# Refining a minibinder against a GGDEF domain protein

The binder covers a largely helical surface on a diguanylate cyclase (GGDEF) domain protein from Roseburia. A hydrophobic patch of alanine, valine and isoleucine lies at its centre, bordered by polar and charged side chains. All structures and outcomes here are computed, with no experimental measurement behind them.

Target sequence: MKMEEKAATDEMTGLYNKNKLLATIEKKTYDYQQVAIVYWDINRLKYVNDTYGHFAGDQMIVKVAQSIRIALGDAGMAFRYGGDEMLALIPGGTGETAEKMIKTWKQTLAAVQVDCEIPISAAVGYAIGEHEKLKNVIAEADRNMYACKHAGRNSTEK

Starting binder, 68 residues: MPDYHDKFFENLSHKQISALVDIFIANNPEIKDKEKKIEAFKKFAKPFNEESQKEMIEVFKEKLKERQ

Predicted starting complex, target first:
């Protein structure tokens, strides 16, 4: 195991960490121009921590991360950006790619929580853009996630 | 290629693995050839550690037999 991989990885979830994301944003050479960004915010994490303790909240974080990693496969990179925020970068991704990944992720989240007493959900949004403007694409995905969160509160989309 | 942590997979129960296999089957109905289905499923299972991949493949093969 390499020290560079430990420095790039979030120990709790096994996803890439924020430092790896920042390095990816600064990368000057890439094989793709278009990128899809999917952005998640875990619902009710503070409530779960306050009500059931931090172990329960940590399990919520781990299961959302697991479901993202499984749904993404080898199509891209997944990162834990903050305590309750996660992001996937899909090289060459389109709106169709992002929507398919999100559909699979919702199914996978349901699968990884079949044994859980506390329901787990996260708000999700995505954006498409160019790697050269990756910070802008991430900000747009975040705004889209936030807009969905307030419009439907984890409701099923039509 | 992303090289994710092995701990990531160790937390999945047999019940969770069975549910994931069902998701794969439901999402890939167009693959009719048994050998091609197995190869596609191996790609789906590839991010997991070797012991977990073995269990996933075993469960997948059992579910294919039930659908024959």
């Amino acid at each position: 195991m390499k020290m560079e991989e430990k420095a790039a990885t979030d120990e709790m979830t096994g996803l890439y960490n924020k430092n790896k994301l920042l390095a990816t944003i600064e990368k000057k050479t890439y094989d793709y121009q278009q990128v899809a960004i999917v952005y998640w915010d875990i619902n009710r994490l503070k409530y779960v921590n306050d009500t059931y303790g931090h172990f329960a909240g940590d399990q919520m974080i781990v299961k959302v991360a697991q479901s993202i990693r499984i749904a993404l496969g080898d199509a891209g990179m997944a990162f834990r950006y903050g305590g309750d925020e996660m992001l996937a970068l899909i090289p060459g991704g389109t709106g169709e790619t992002a929507e398919k990944m999100i559909k699979t992720w919702k199914q996978t989240l349901a699968a990884v929580q079949v044994d859980c007493e506390i329901p787990i959900s996260a708000a999700v949004g995505y954006a498409i853009g160019e790697h050269e403007k990756l910070k802008n694409v991430i900000a747009e995905a975040d705004r889209n996630m936030y807009a969905c969160k307030h419009a439907g509160r984890n409701s099923t989309e039509k | 290629m992303p090289d994710y942590h092995d701990k990531f997979f160790e937390n999945l129960s047999h019940k969770q693995i069975s549910a994931l296999v069902d998701i794969f089957i439901a999402n890939n109905p167009e693959i009719k050839d048994k050998e091609k289905k197995i190869e596609a499923f191996k790609k789906f299972a590839k991010p997991f550690n070797e012991e977990s991949q073995k269990e996933m493949i075993e469960v997948f093969k059992e579910k294919l037999k039930e659908r024959q």

On the binder's first helix, A19 and L20 rest against target A111, while K15 and Q16 meet target V114, and I23 and N27 reach target Q107. Binder F44 and F48 cover target I70. Each round is compared with the incumbent, the best design so far, and all substitutions are in the binder.

## Round 1

The first variant is Q16N/F48H. Q16 touches target V112 and V114 and hydrogen-bonds to the V112 backbone; loop residue F48 touches target I70. With both substitutions, engagement is predicted to be preserved, and the starting design remains the incumbent.

N16 hydrogen-bonds to target D115 and the backbones of A111 and V112, and H48 still meets target I70. Binder F9 gains target R69, but K15 loses its salt bridge to target D115. These gains and losses may cancel.

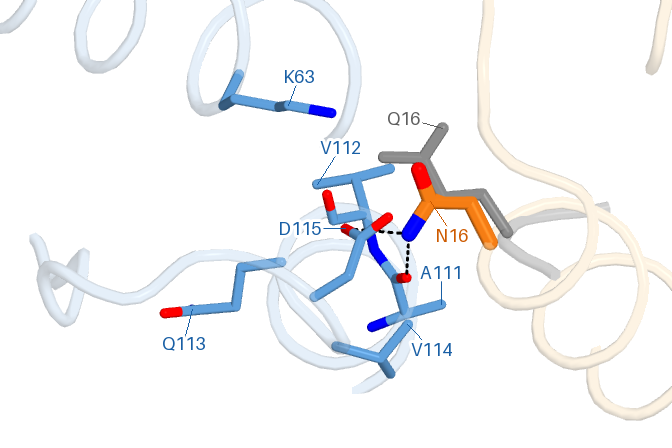
Q16N near target A111, V112 and D115, with the old side chain gray, the new one orange and target residues blue. These views use one predicted model apiece and draw its polar contacts as dashes; the text counts only contacts that most of the models share.

## Round 2

In Y4W/K15H/A19F, Y4 has no stable contact, K15 pairs with target D115, and A19 lies against target A111. The variant is predicted to be a worse binder.

The model cannot place it reliably. Histidine is usually uncharged and phenylalanine is much bulkier than alanine, so either could disturb the first helix's fit, but no substitution is isolated.

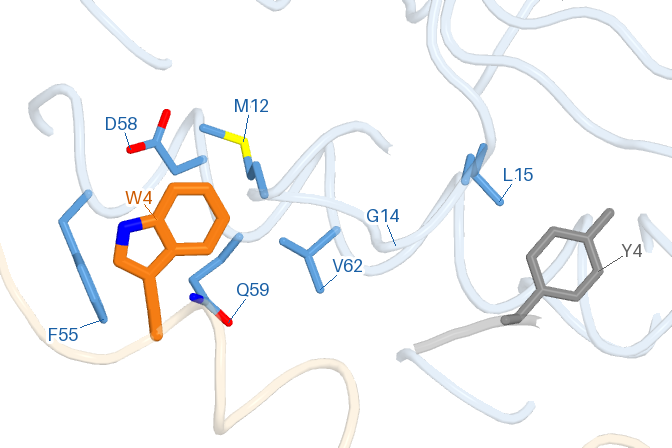
Y4W laid onto the earlier pose, near target M12, F55 and Q59.

## Round 3

K15R/A19K again alters the helix residues facing target D115 and A111. The variant shows essentially unchanged binding in the model and is not kept.

R15 retains the salt bridge and the contact with target V114, as suits another long, positive side chain. K19 spans target A111 and V114, probably using its hydrocarbon stem, with no clear net benefit.

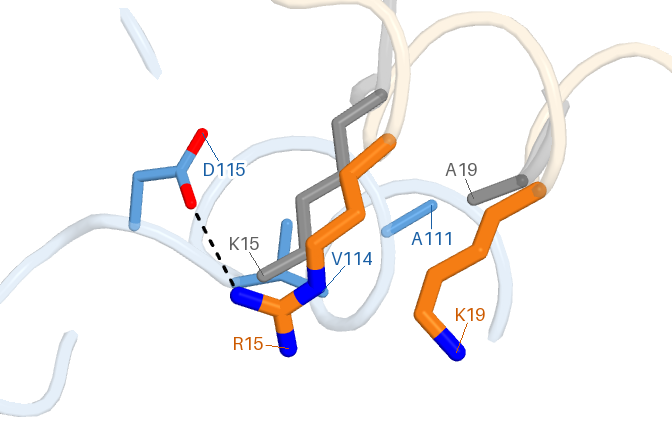
K15R/A19K beside target A111, V114 and D115.

## Round 4

P2M/L20K replaces a loop proline with no lasting contact and the leucine resting on target A111. The predicted binding call is a loss.

No dependable pose emerges. Lysine may fit poorly where leucine meets the hydrophobic patch, although P2M could also contribute.

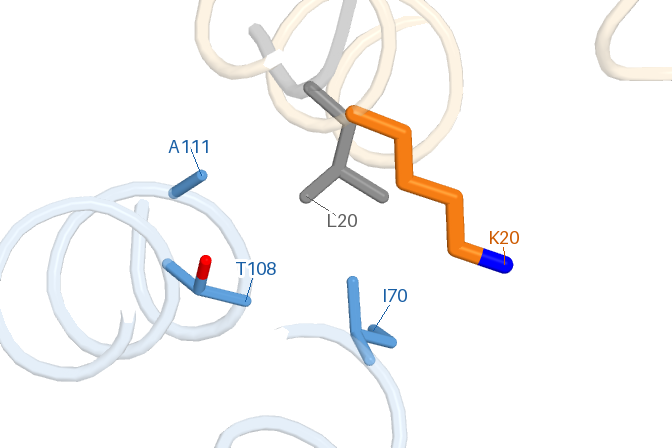
L20K laid onto the earlier pose, near target I70, T108 and A111.

## Round 5

F8E/L12I/L20M changes two loop residues without stable contacts and puts methionine opposite target A111. Predicted binding suffers.

The binder's placement becomes uncertain. Methionine is hydrophobic, so position 20 may need leucine's particular shape, but the new charge at position 8 is another possible cause.

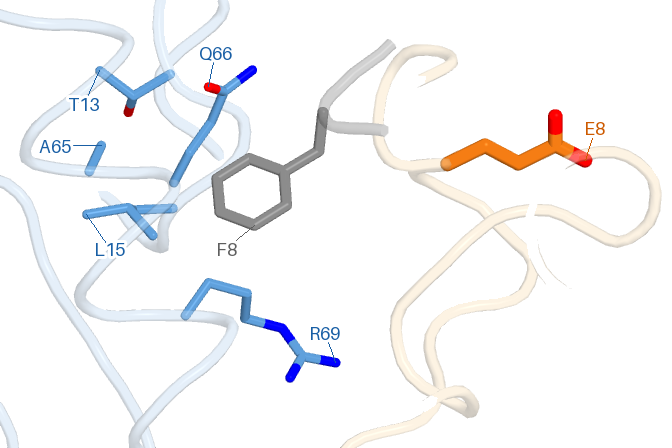
F8E laid onto the earlier pose, near target Q66 and R69.

## Round 6

P2L/D3Q/L20E combines two substitutions at unengaged N-terminal positions with an acid in place of the leucine on target A111. The variant is expected to lose affinity.

The model finds no convincing arrangement. Glutamate offers neither leucine's shape nor its nonpolar surface, a plausible explanation that the accompanying substitutions leave unproven.

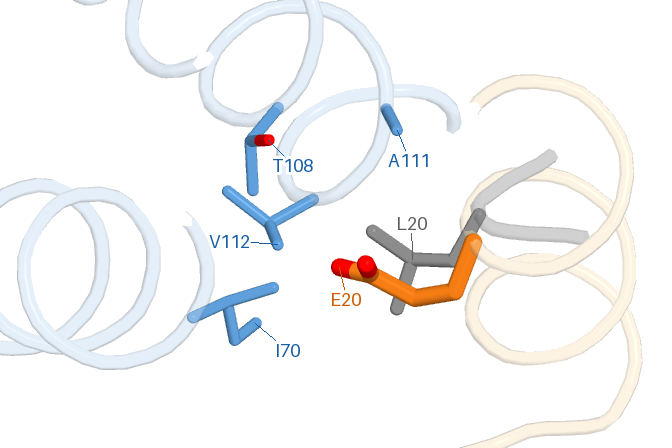
L20E laid onto the earlier pose, near target I70, A111 and V112.

## Round 7

Q16M/L20I/N27Q alters helix residues that contact target V112, A111 and Q107, respectively. If the binder takes these on, its engagement is predicted to be impaired.

The bound pose is unresolved. Methionine cannot reproduce the Q16 hydrogen bond, and isoleucine branches closer to the backbone than leucine, so either may spoil the fit.

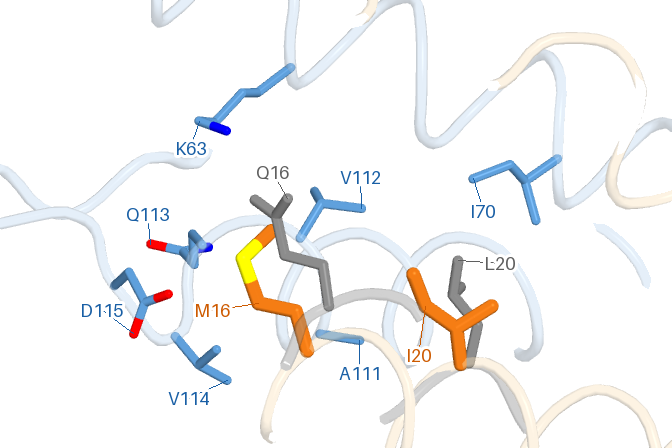
Q16M/L20I near target I70, A111, V112 and V114.

## Round 8

F8Y/N11D changes two loop residues that have no steady partner on the target. The prediction marks this as probably neutral, so the starting design stays.

Y8 now touches target M12, D11 remains free, and K15 loses its salt bridge to target D115. The new contact may simply offset the lost one.

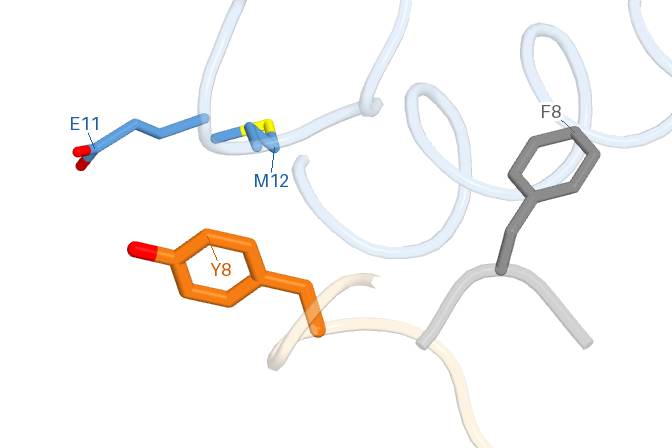
F8Y near target E11 and M12, with the old binder laid onto the new pose.

## Round 9

D6K/N49A/E62K affects two loop positions and one in the third helix, none in stable contact with the target. The variant shows better predicted binding and becomes the incumbent.

The new residues make no steady contacts either. Elsewhere, binder K43 gains a salt bridge to target D74, while K15 loses its bridge to target D115 and P47 leaves target R69. The added positive charge might help indirectly, but the contacts do not explain the gain.

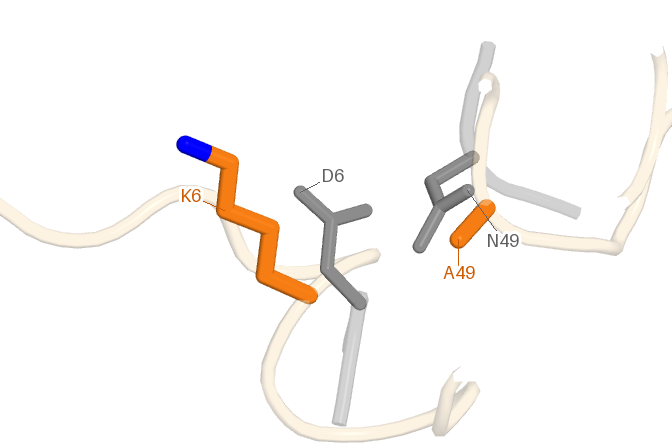
D6K/N49A, with the old binder laid onto the new pose and no target residue close enough to draw.

## Round 10

H5F/I23A replaces an unengaged loop histidine and shortens the helix residue lying against target Q107. The computed call is a large loss of binding.

No reliable complex is modelled. Alanine may be too small to maintain the contact at position 23, though its effect cannot be separated from that of H5F.

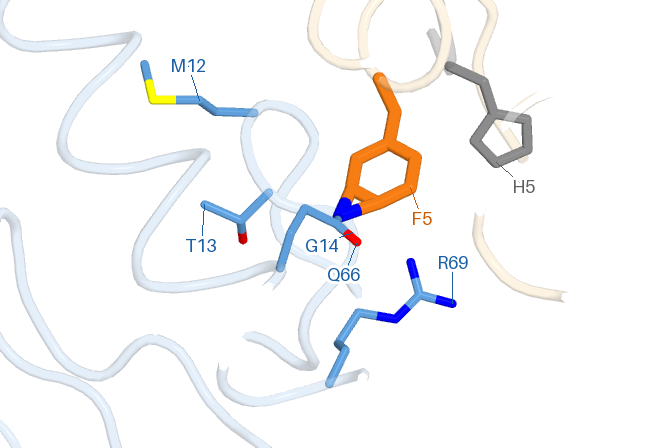
H5F near target M12, Q66 and R69.

## Round 11

A19K/F44W enlarges the first-helix residue on target A111 and the second-helix residue on target I70. Predicted binding improves, and both substitutions are carried forward.

K19 reaches target A111 and V114, and W44 stays on target I70. Binder F9 gains target I70 and V112, while N27 moves its hydrogen bond from target Q107 to T104. Fuller coverage of the hydrophobic patch is a likely reason. A19K also appeared in the neutral round 3, but in a different background, so W44 cannot take sole credit.

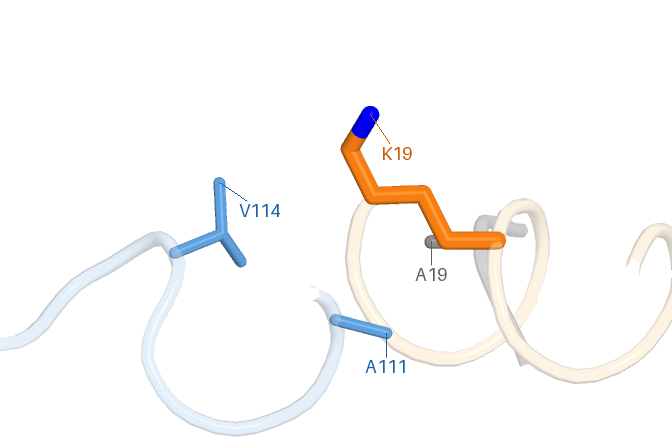
A19K beside target A111 and V114.

## Round 12

Y4H/F9L alters the N-terminal loop, which lies against the target in the incumbent's model. Y4 touches target L15, Y16 and R69 and hydrogen-bonds to the A78 backbone; F9 touches target K63, Q66, I70 and V112. The variant is expected to lose much of its affinity.

The pose shifts, and neither new residue holds a contact. Binder M1 and K6 also release target D74 and M12, respectively. One or both of the original rings probably help anchor the loop.

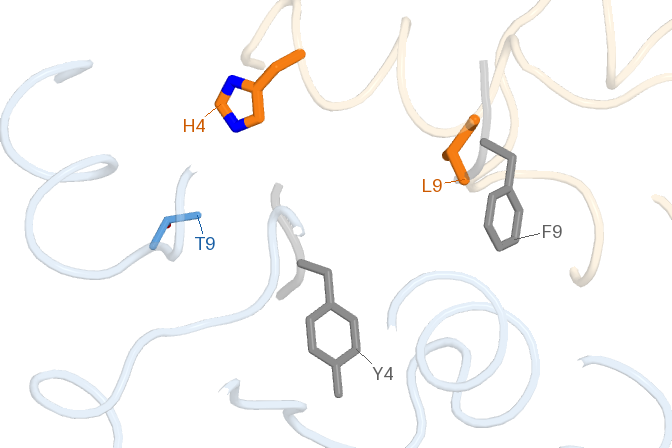
Y4H/F9L with target T9, the old binder laid onto the new pose.

## Round 13

Y4F/K15M/Q16V removes the hydroxyl from Y4, which bonds to target A78, the charge from K15 beside target V114, and the Q16 amide that bonds to target V112. With these substitutions, modelled engagement is impaired.

In a shifted pose, F4 touches target T9, while M15 and V16 remain on target V114. Binder F8 and L20 gain contacts, but M1 and K6 lose theirs with target D74 and M12. The added packing apparently fails to replace the hydrogen bonds to the target backbone.

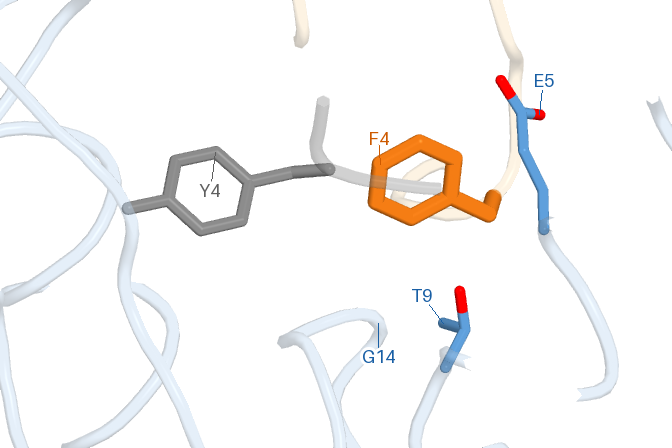
Y4F near target E5, T9 and G14, with the old binder laid onto the new pose.

## Round 14

H5M/Q16G changes the histidine touching target T9 and removes the side chain bonded to the backbone of target V112. The prediction is a weaker binder.

The pose is different: M5 only grazes target Y52, F55 and A56, and G16 brushes target A111 and V114. Glycine gives up the amide and tends to destabilize helices, both of which may contribute.

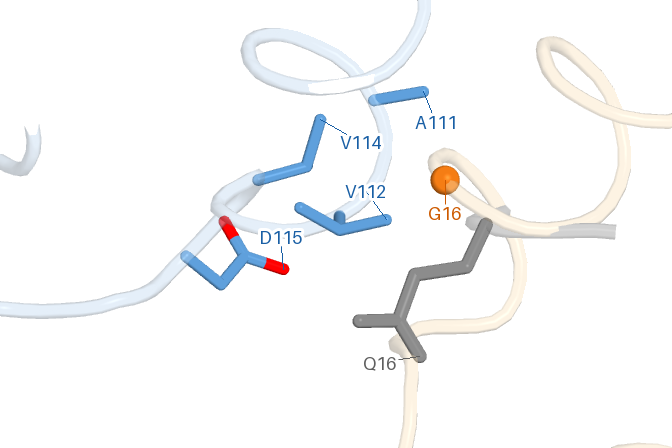
Q16G near target A111, V112 and V114.

## Round 15

K15R/I23V makes conservative changes to helix residues touching target V114 and Q107. The variant shows better binding in the model and becomes the incumbent.

R15 keeps target V114 and restores the salt bridge to target D115. V23 still meets target Q107, to which binder N27 regains a hydrogen bond. Arginine's reach and valine's smaller bulk may favor these polar contacts, although neither substitution is tested alone.

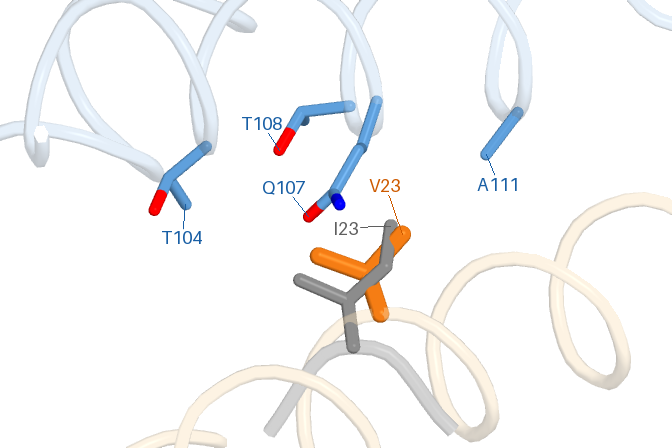
I23V near target T104, Q107 and T108.

## Round 16

In F8L/N27Q, the original phenylalanine lies against target Q66, R69 and I70, and the asparagine hydrogen-bonds to target T104 and Q107. The predicted call is a large loss of binding.

L8 makes only a backbone hydrogen bond to target Q66, and Q27 touches target T104 without either hydrogen bond. Binder M1 and F9 gain target R69, but F9 leaves target K63 and V112, and K6 loses its bond to target M12. Both the loop and the helix end seem to fit less well.

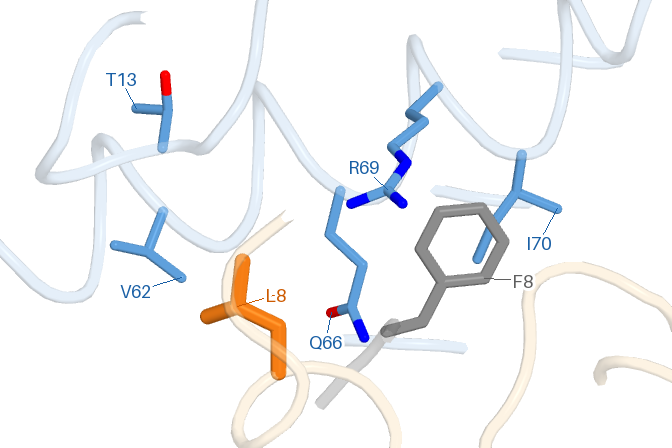
F8L near target Q66, R69 and I70.

## Round 17

R15H/V23L/N27F replaces the salt-bridge partner of target D115, the valine on target Q107, and the amide bonded to target T104 and Q107. Computed binding suffers severely.

The model cannot settle on a pose. Histidine is a poor stand-in for arginine's charge, and phenylalanine cannot make asparagine's hydrogen bonds, so the helix may lose polar anchors at both ends.

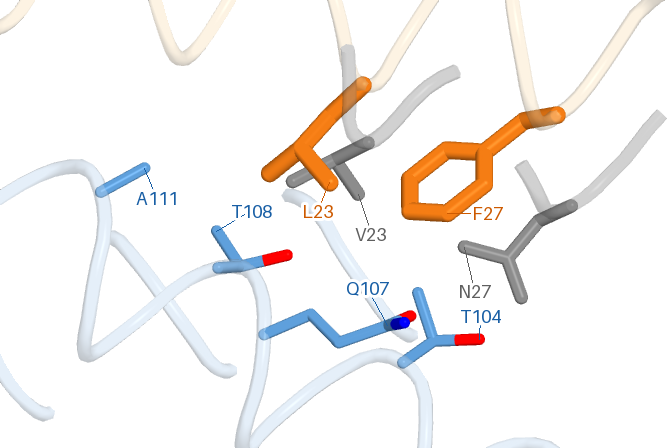
V23L/N27F near target T104, Q107 and T108.

## Round 18

K19V/V23Y/N27S changes successive helix turns facing target A111 and V114, then Q107, then T104 and Q107. The variant is predicted to lose a great deal of affinity.

No trustworthy pose is available to explain why. Valine and serine may fall short of their partners, while tyrosine may crowd its site.

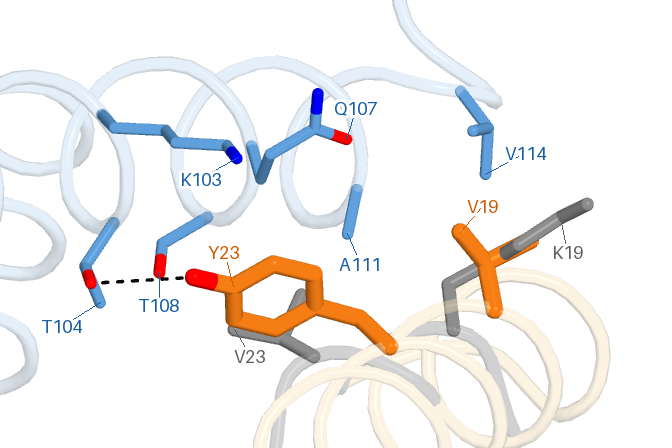
K19V/V23Y near target Q107, A111 and V114.

## What the target wants from a binder

The best design is the incumbent from round 15, carrying D6K/K15R/A19K/I23V/F44W/N49A/E62K. Its interface is confidently modelled, and its predicted binding is far better than that of the start.

Final sequence: MPDYHKKFFENLSHRQISKLVDVFIANNPEIKDKEKKIEAFKKWAKPFAEESQKEMIEVFKKKLKERQ

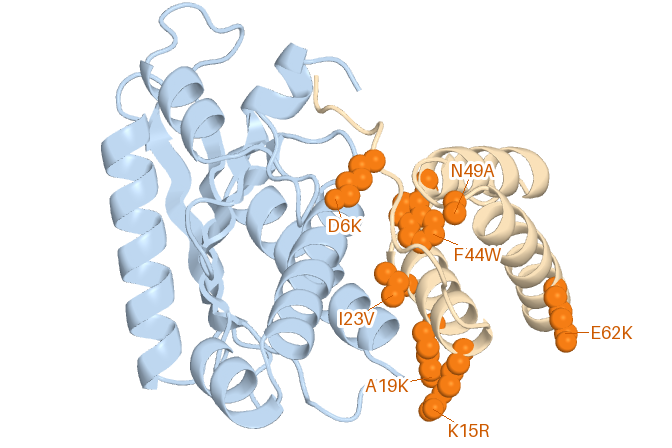
The final complex, with the target pale blue, the binder pale orange and side chains that differ from the start as orange spheres.

The predictions favor a first helix with nonpolar contacts in the middle and polar anchors at either end. At one end, binder R15 and the nearby S13 engage target D115, and an amide at position 16, glutamine or asparagine, bonds to the backbone of target V112. In the middle, a long K19 and a hydrophobic L20 cover target A111, V112 and V114. Beyond them, a compact, branched V23 meets target Q107, and N27 bonds to target T104 and Q107.

Around target I70, the models favor aromatic side chains: binder F8, F9, W44 and F48, with histidine apparently tolerated at 48. Binder K6 adds hydrogen bonds to the backbones of target E11 and M12.

The predictions argue against replacing binder L20 or N27, removing the amide at 16 or the charge at 15, and trading F8 or F9 for leucine. Variants with alanine, leucine or tyrosine at 23 also fare poorly, as do all that replace Y4, although it is not among the final contacts. Because every substitution comes with others, these preferences are inferences from combinations.